Q: The target is an outer membrane protein from Gammaproteobacteria: MRQLATYAALLAFLAPLAQADNLKAEVGAYRWSYDISGSVRYKSGNSADDIDVNDDLGYNDDNLNSYYVTFEHPLPVLPNIRISRTNIDSSANGRLGKTVNYGNNTFVVNDNVSSEVKLDQTDVTMYYQLFDTVLNVDLGLNAKYIDSRSRITGAISGTETADISGWVPMLYAGFGADLPFTGLSISADGSFAGYQDSTFYDYTLKASYITPWYLGVDVGYRAIRLNLDDFDNSYADIEFDGPFAGAHLKF

The starting nanobody, numbered sequentially, is: QVQLQESGGGLVQAGGSLTLSCAVSGLIFSLNVVGWFRQAPGKEREFVAAIILKTGRTYYTDSVKGRFTISRDNAKNTVFLQMNSLKPEDTAVYYCAAARPFGLRPLRRPEDYDYWGQGTQVTVSS

A: All structures and binding changes here are computed predictions, not laboratory measurements.

Q: In the binder's CDR3, Leu107 lies against target Asp163, Ile164 and Ser165, with a backbone hydrogen bond to Asp163. Should L107G be avoided?

A: Yes, predicted binding drops, so the starting design remains the incumbent. No reliable pose emerges. Glycine probably sacrifices packing and loosens the loop.

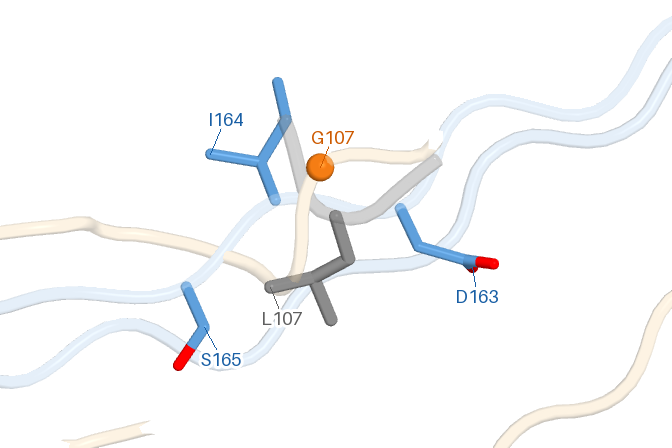
L107G overlaid on the earlier pose by target Asp163, Ile164 and Ser165, with the old side chain gray, the new orange and the target blue. Dashes in these pictures mark polar contacts in a single prediction; a bond that most other predictions lack is treated as absent in the text.

Q: Binder Ile52, in CDR2, only grazes target Tyr145, Asp147 and Ser165. Is I52L better, worse or equivalent?

A: Better, by prediction, and it becomes the incumbent. Leucine settles against Asp147 and Ser165, perhaps because branching farther from the backbone fits this space.

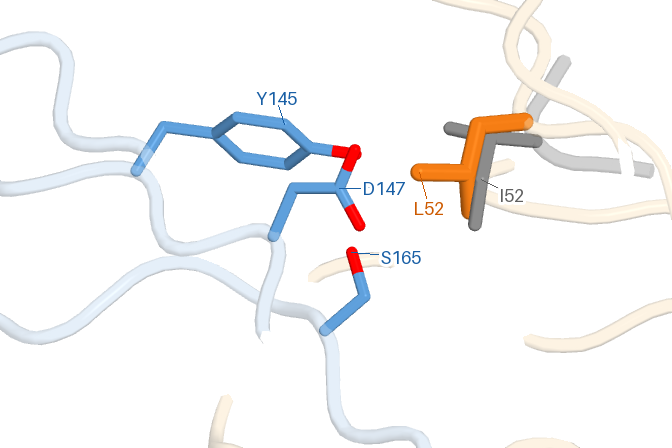
I52L beside target Tyr145, Asp147 and Ser165.

Q: Binder Arg57, in CDR2, forms salt bridges with target Asp120 and Asp147, near the like-charged Arg85. Is R57F expected to increase affinity?

A: No, a decrease is expected. Phenylalanine hardly reaches either aspartate, so the ring apparently offers little to replace the lost contacts.

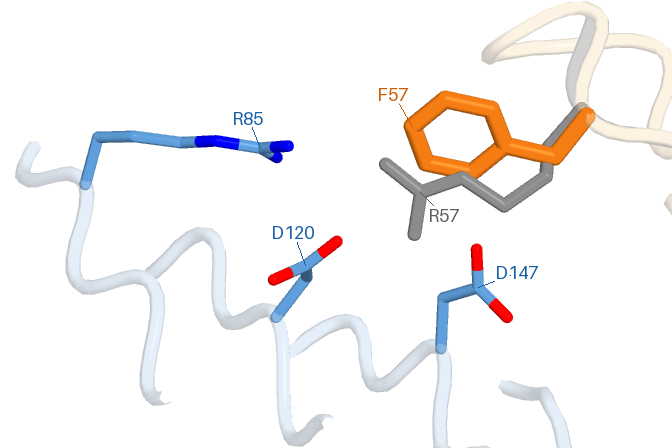
R57F beside target Arg85, Asp120 and Asp147.

Q: The binder's Leu52 rests on target Asp147 and Ser165. Does L52D leave binding unchanged?

A: No, predicted binding falls sharply, with no dependable pose. The swap likely trades nonpolar packing for repulsion from Asp147.

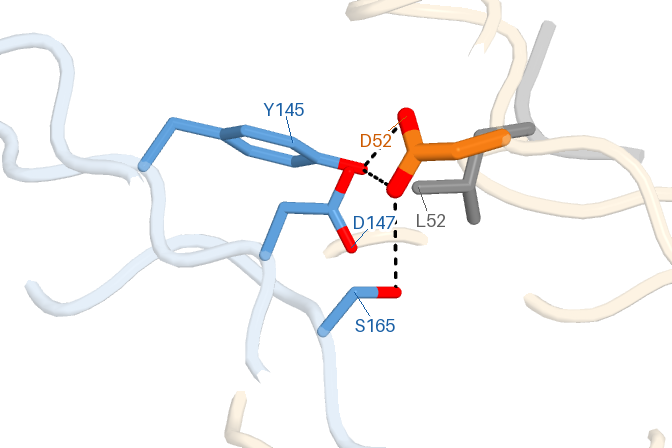
L52D beside target Tyr145, Asp147 and Ser165.

Q: Binder Leu104, in CDR3, nestles among target Ile146, Ile164, Gly166, Val168 and Phe231. Should L104E be avoided?

A: Yes, modelled binding drops steeply, and the binder's placement becomes uncertain. Burying a charge in this hydrophobic patch is probably costly.

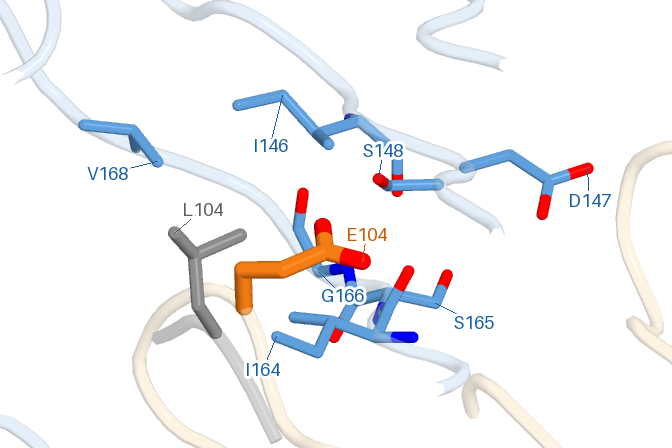
L104E overlaid on the earlier pose by target Ile146, Ile164, Gly166 and Val168.

Q: Binder Asn32, in CDR1, hydrogen-bonds to target Tyr145 and Ser165 and leans on that tyrosine. How does N32D rate: better, worse or equivalent?

A: Worse, as computed. Aspartate keeps the same contacts, so they don't explain the loss. A partly buried charge may be responsible.

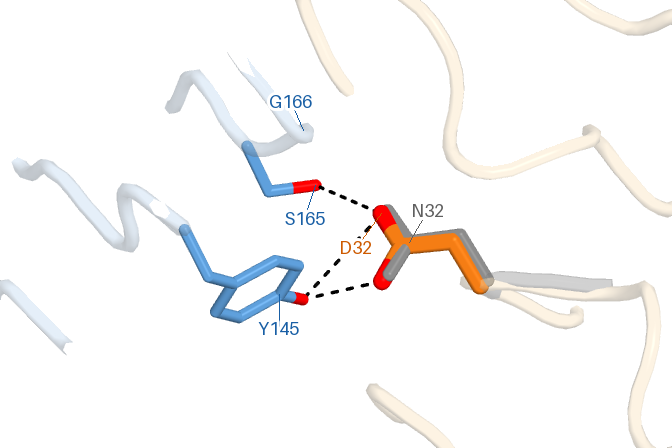
N32D beside target Tyr145, Ser165 and Gly166.

Q: Binder Pro101, in CDR3, shares a backbone hydrogen bond with target Trp167. Is P101R expected to raise affinity?

A: No, it is expected to lower it. Arginine keeps the bond and lies against Trp167, but binder Leu104 loses target Phe231. Proline's rigidity may help shape the loop.

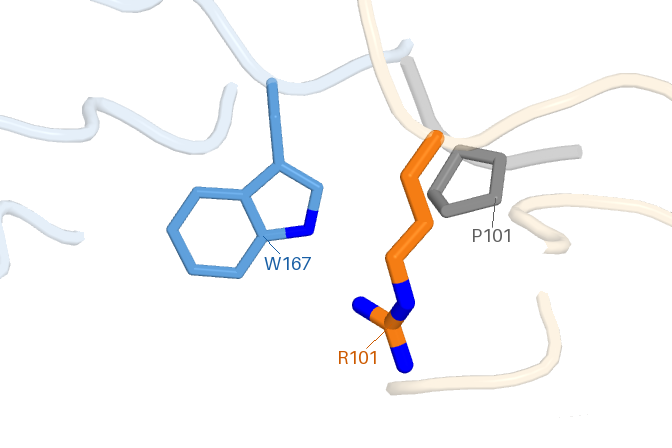
P101R beside target Trp167.

Q: Binder Tyr59, in CDR2, hydrogen-bonds to target Asp147 and touches Arg149 and Asp163. Does Y59F leave binding unchanged?

A: No, predicted binding rises greatly, making this the incumbent. Phenylalanine retains only the Asp163 contact. Meanwhile, binder Arg57 exchanges its salt bridge to target Asp120 for one to Asp163, leaving Arg85 and approaching Arg149. Removing the hydroxyl may permit that rearrangement.

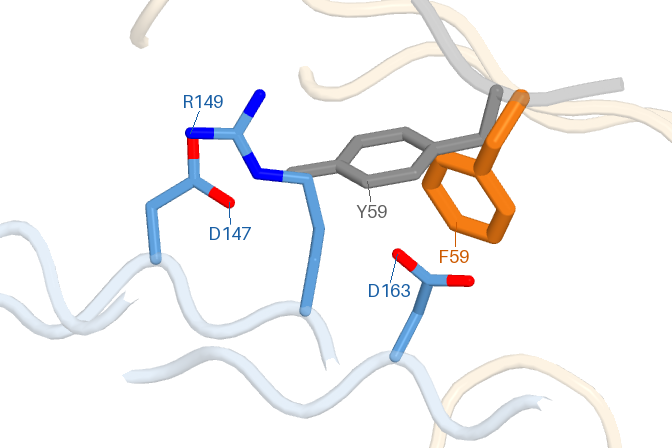
Y59F beside target Asp147, Arg149 and Asp163.

Q: Binder Asn32 hydrogen-bonds to target Tyr145 and Ser165. Should N32I be avoided?

A: Yes, computed binding drops. Isoleucine touches both residues and Gly166 but loses the hydrogen bonds, while binder Pro101 and Phe102 lose packing on target Trp167 and Pro169, respectively. Taken with N32D, this suggests the site prefers a neutral polar group.

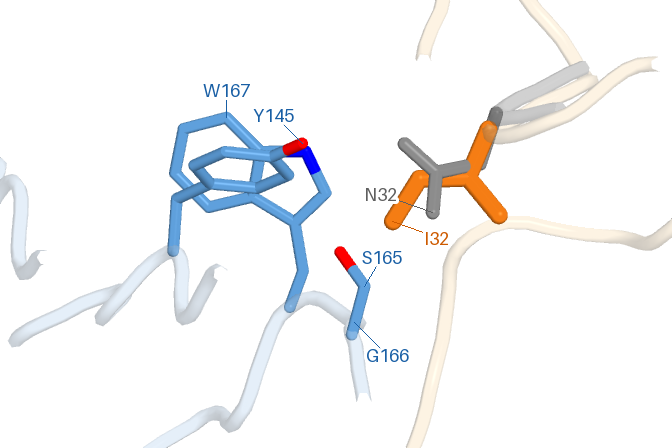
N32I beside target Tyr145, Ser165 and Gly166.

Q: Binder Leu107 covers target Asp163, Ile164 and Ser165. Is L107R better, worse or equivalent?

A: Much worse, by prediction. Arginine keeps the backbone bond to Asp163 and adds hydrogen bonds to Ser165, but leucine's packing disappears and binder Leu104 loses target Gly166. Nonpolar fit seems to outweigh extra polar bonds.

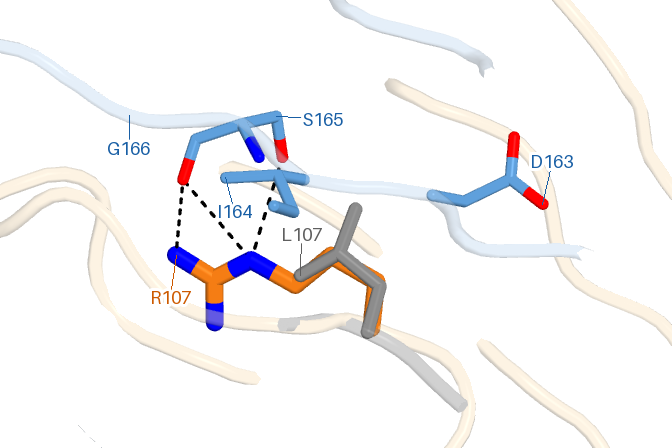
L107R beside target Asp163, Ile164 and Ser165.

Q: Binder Arg108, in CDR3, touches target Thr161 and forms a salt bridge with Asp163. Is R108N expected to increase affinity?

A: No, a large decrease is expected. Asparagine makes no lasting target contact, presumably lacking both the reach and the charge.

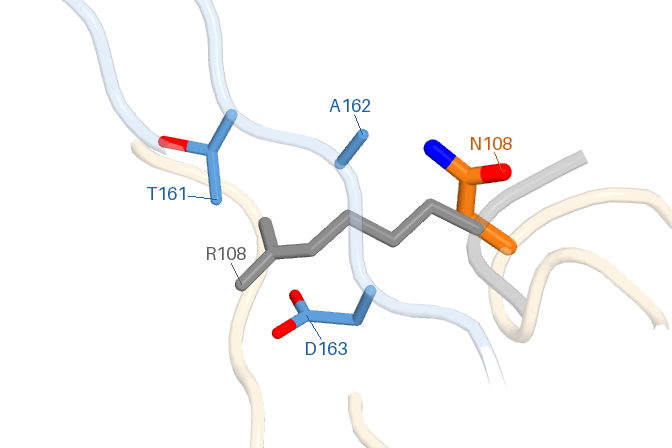
R108N beside target Thr161 and Asp163.

Q: Binder Arg57 now pairs with target Asp147 and Asp163, close to Arg149. Does R57Y leave binding unchanged?

A: No, modelled binding falls sharply. Tyrosine rests on Arg149 and the pose moves, pulling binder Leu52 off target Asp147 and Ser165, and binder Leu104 off target Gly166. As with phenylalanine, a bulky ring seems to fit poorly here.

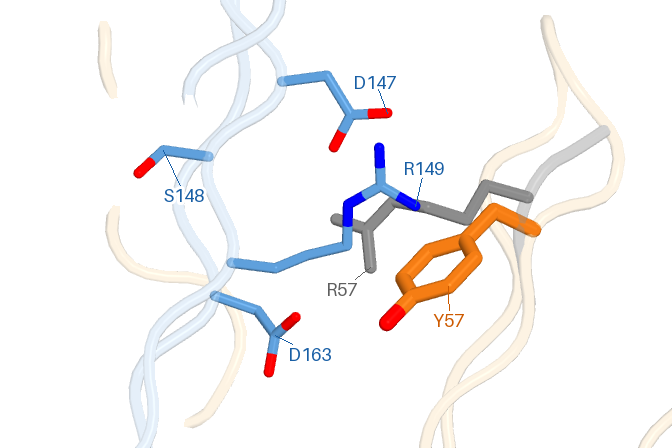
R57Y beside target Asp147, Arg149 and Asp163.

Q: Binder Leu107 sits along target Asp163, Ile164 and Ser165. Should L107Y be avoided?

A: Yes, predicted binding drops steeply, without a trustworthy pose. Tyrosine may be too bulky. With glycine and arginine also losing, the site appears to want a medium-sized aliphatic side chain.

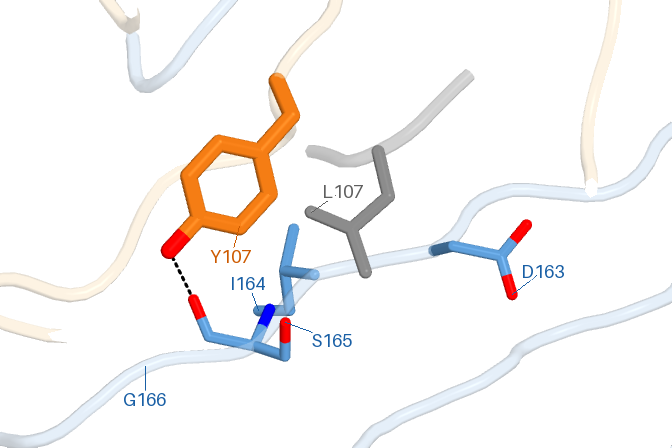
L107Y beside target Asp163, Ile164 and Ser165.

Q: In the binder's CDR2, Lys54 touches target Tyr145, and Arg57 pairs with Asp147 and Asp163. In its CDR3, Phe102 touches target Pro169. Are K54F, R57D and F102W together better, worse or equivalent?

A: Better, as computed, and all three enter the incumbent. Phe54 spans target Thr122, Tyr145 and Trp167, while Trp102 covers Ala143, Trp167 and Pro169. Asp57 touches Asp147 but loses the salt bridges and faces like charges on Asp120 and Asp147. Binder Thr55 gains contact with target Tyr145, and binder Thr58 and Phe59 with target Arg149, though binder Pro101 loses packing on Trp167. Broader aromatic contact may outweigh the repulsion, but no single swap can be credited.

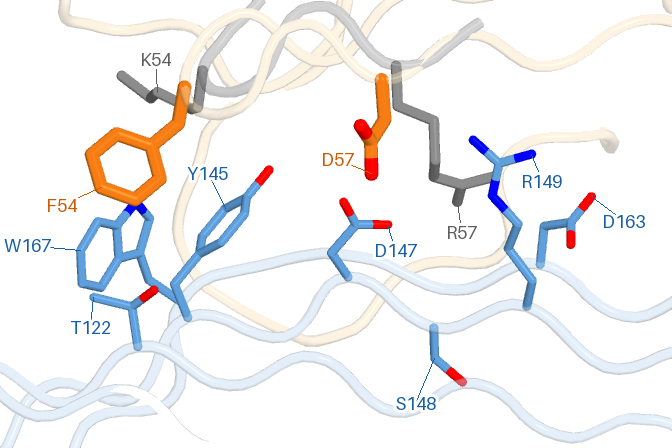
R57D and K54F beside target Thr122, Tyr145, Asp147 and Trp167.

Q: In the binder's CDR3, Gly103 and Arg105 make backbone hydrogen bonds with target Trp167 and Ser165, respectively, while Arg109 only brushes Tyr42 and Asp232. Are G103Y, R105P and R109L together expected to increase affinity?

A: No, a large decrease is expected, with no convincing pose, so the incumbent stays. Proline lacks a backbone hydrogen to donate and tyrosine may crowd the loop. Either could disrupt pairing with the target strand, but this round cannot separate the three swaps.

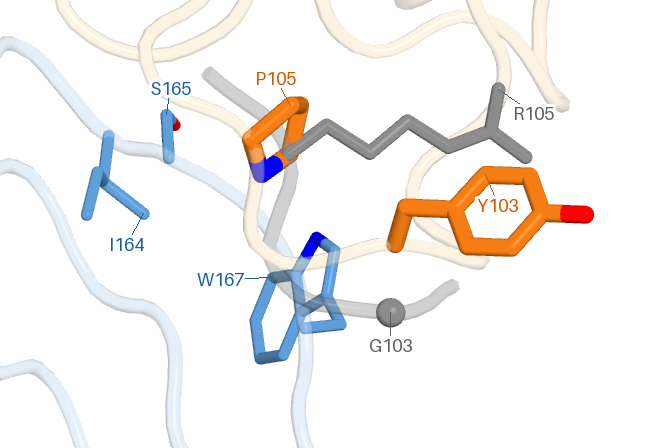
G103Y and R105P overlaid on the earlier pose by target Ile164, Ser165 and Trp167.

Q: Which design is best overall?

A: The one carrying I52L, K54F, R57D, Y59F and F102W. It has a confidently modelled interface and is predicted to bind far better than the start: QVQLQESGGGLVQAGGSLTLSCAVSGLIFSLNVVGWFRQAPGKEREFVAAILLFTGDTFYTDSVKGRFTISRDNAKNTVFLQMNSLKPEDTAVYYCAAARPWGLRPLRRPEDYDYWGQGTQVTVSS

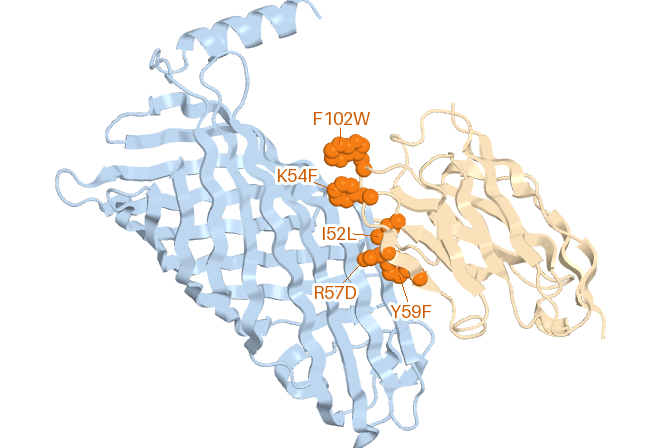
The final complex, with the target pale blue, the binder pale orange and side chains that differ from the start as orange spheres.

Q: What does this target want from a binder?

A: The predictions favor a CDR3 that pairs its backbone with the target strand at Asp163, Ser165 and Trp167. On the binder, they favor proline at 101, leucines at 104 and 107 for nonpolar packing, and arginine at 108 to reach target Asp163.

Elsewhere on the binder, they favor neutral, polar Asn32, leucine at 52 and hydroxyl-free phenylalanine at 59. Aromatics at 54 and 102 around target Trp167 look useful, though they are supported only jointly with Asp57.

They disfavor acidic residues at binder positions 32, 52 and 104, isoleucine at 32, aromatic rings at 57, and glycine, arginine or tyrosine at 107. Swaps that might disturb CDR3's backbone pairing also look risky.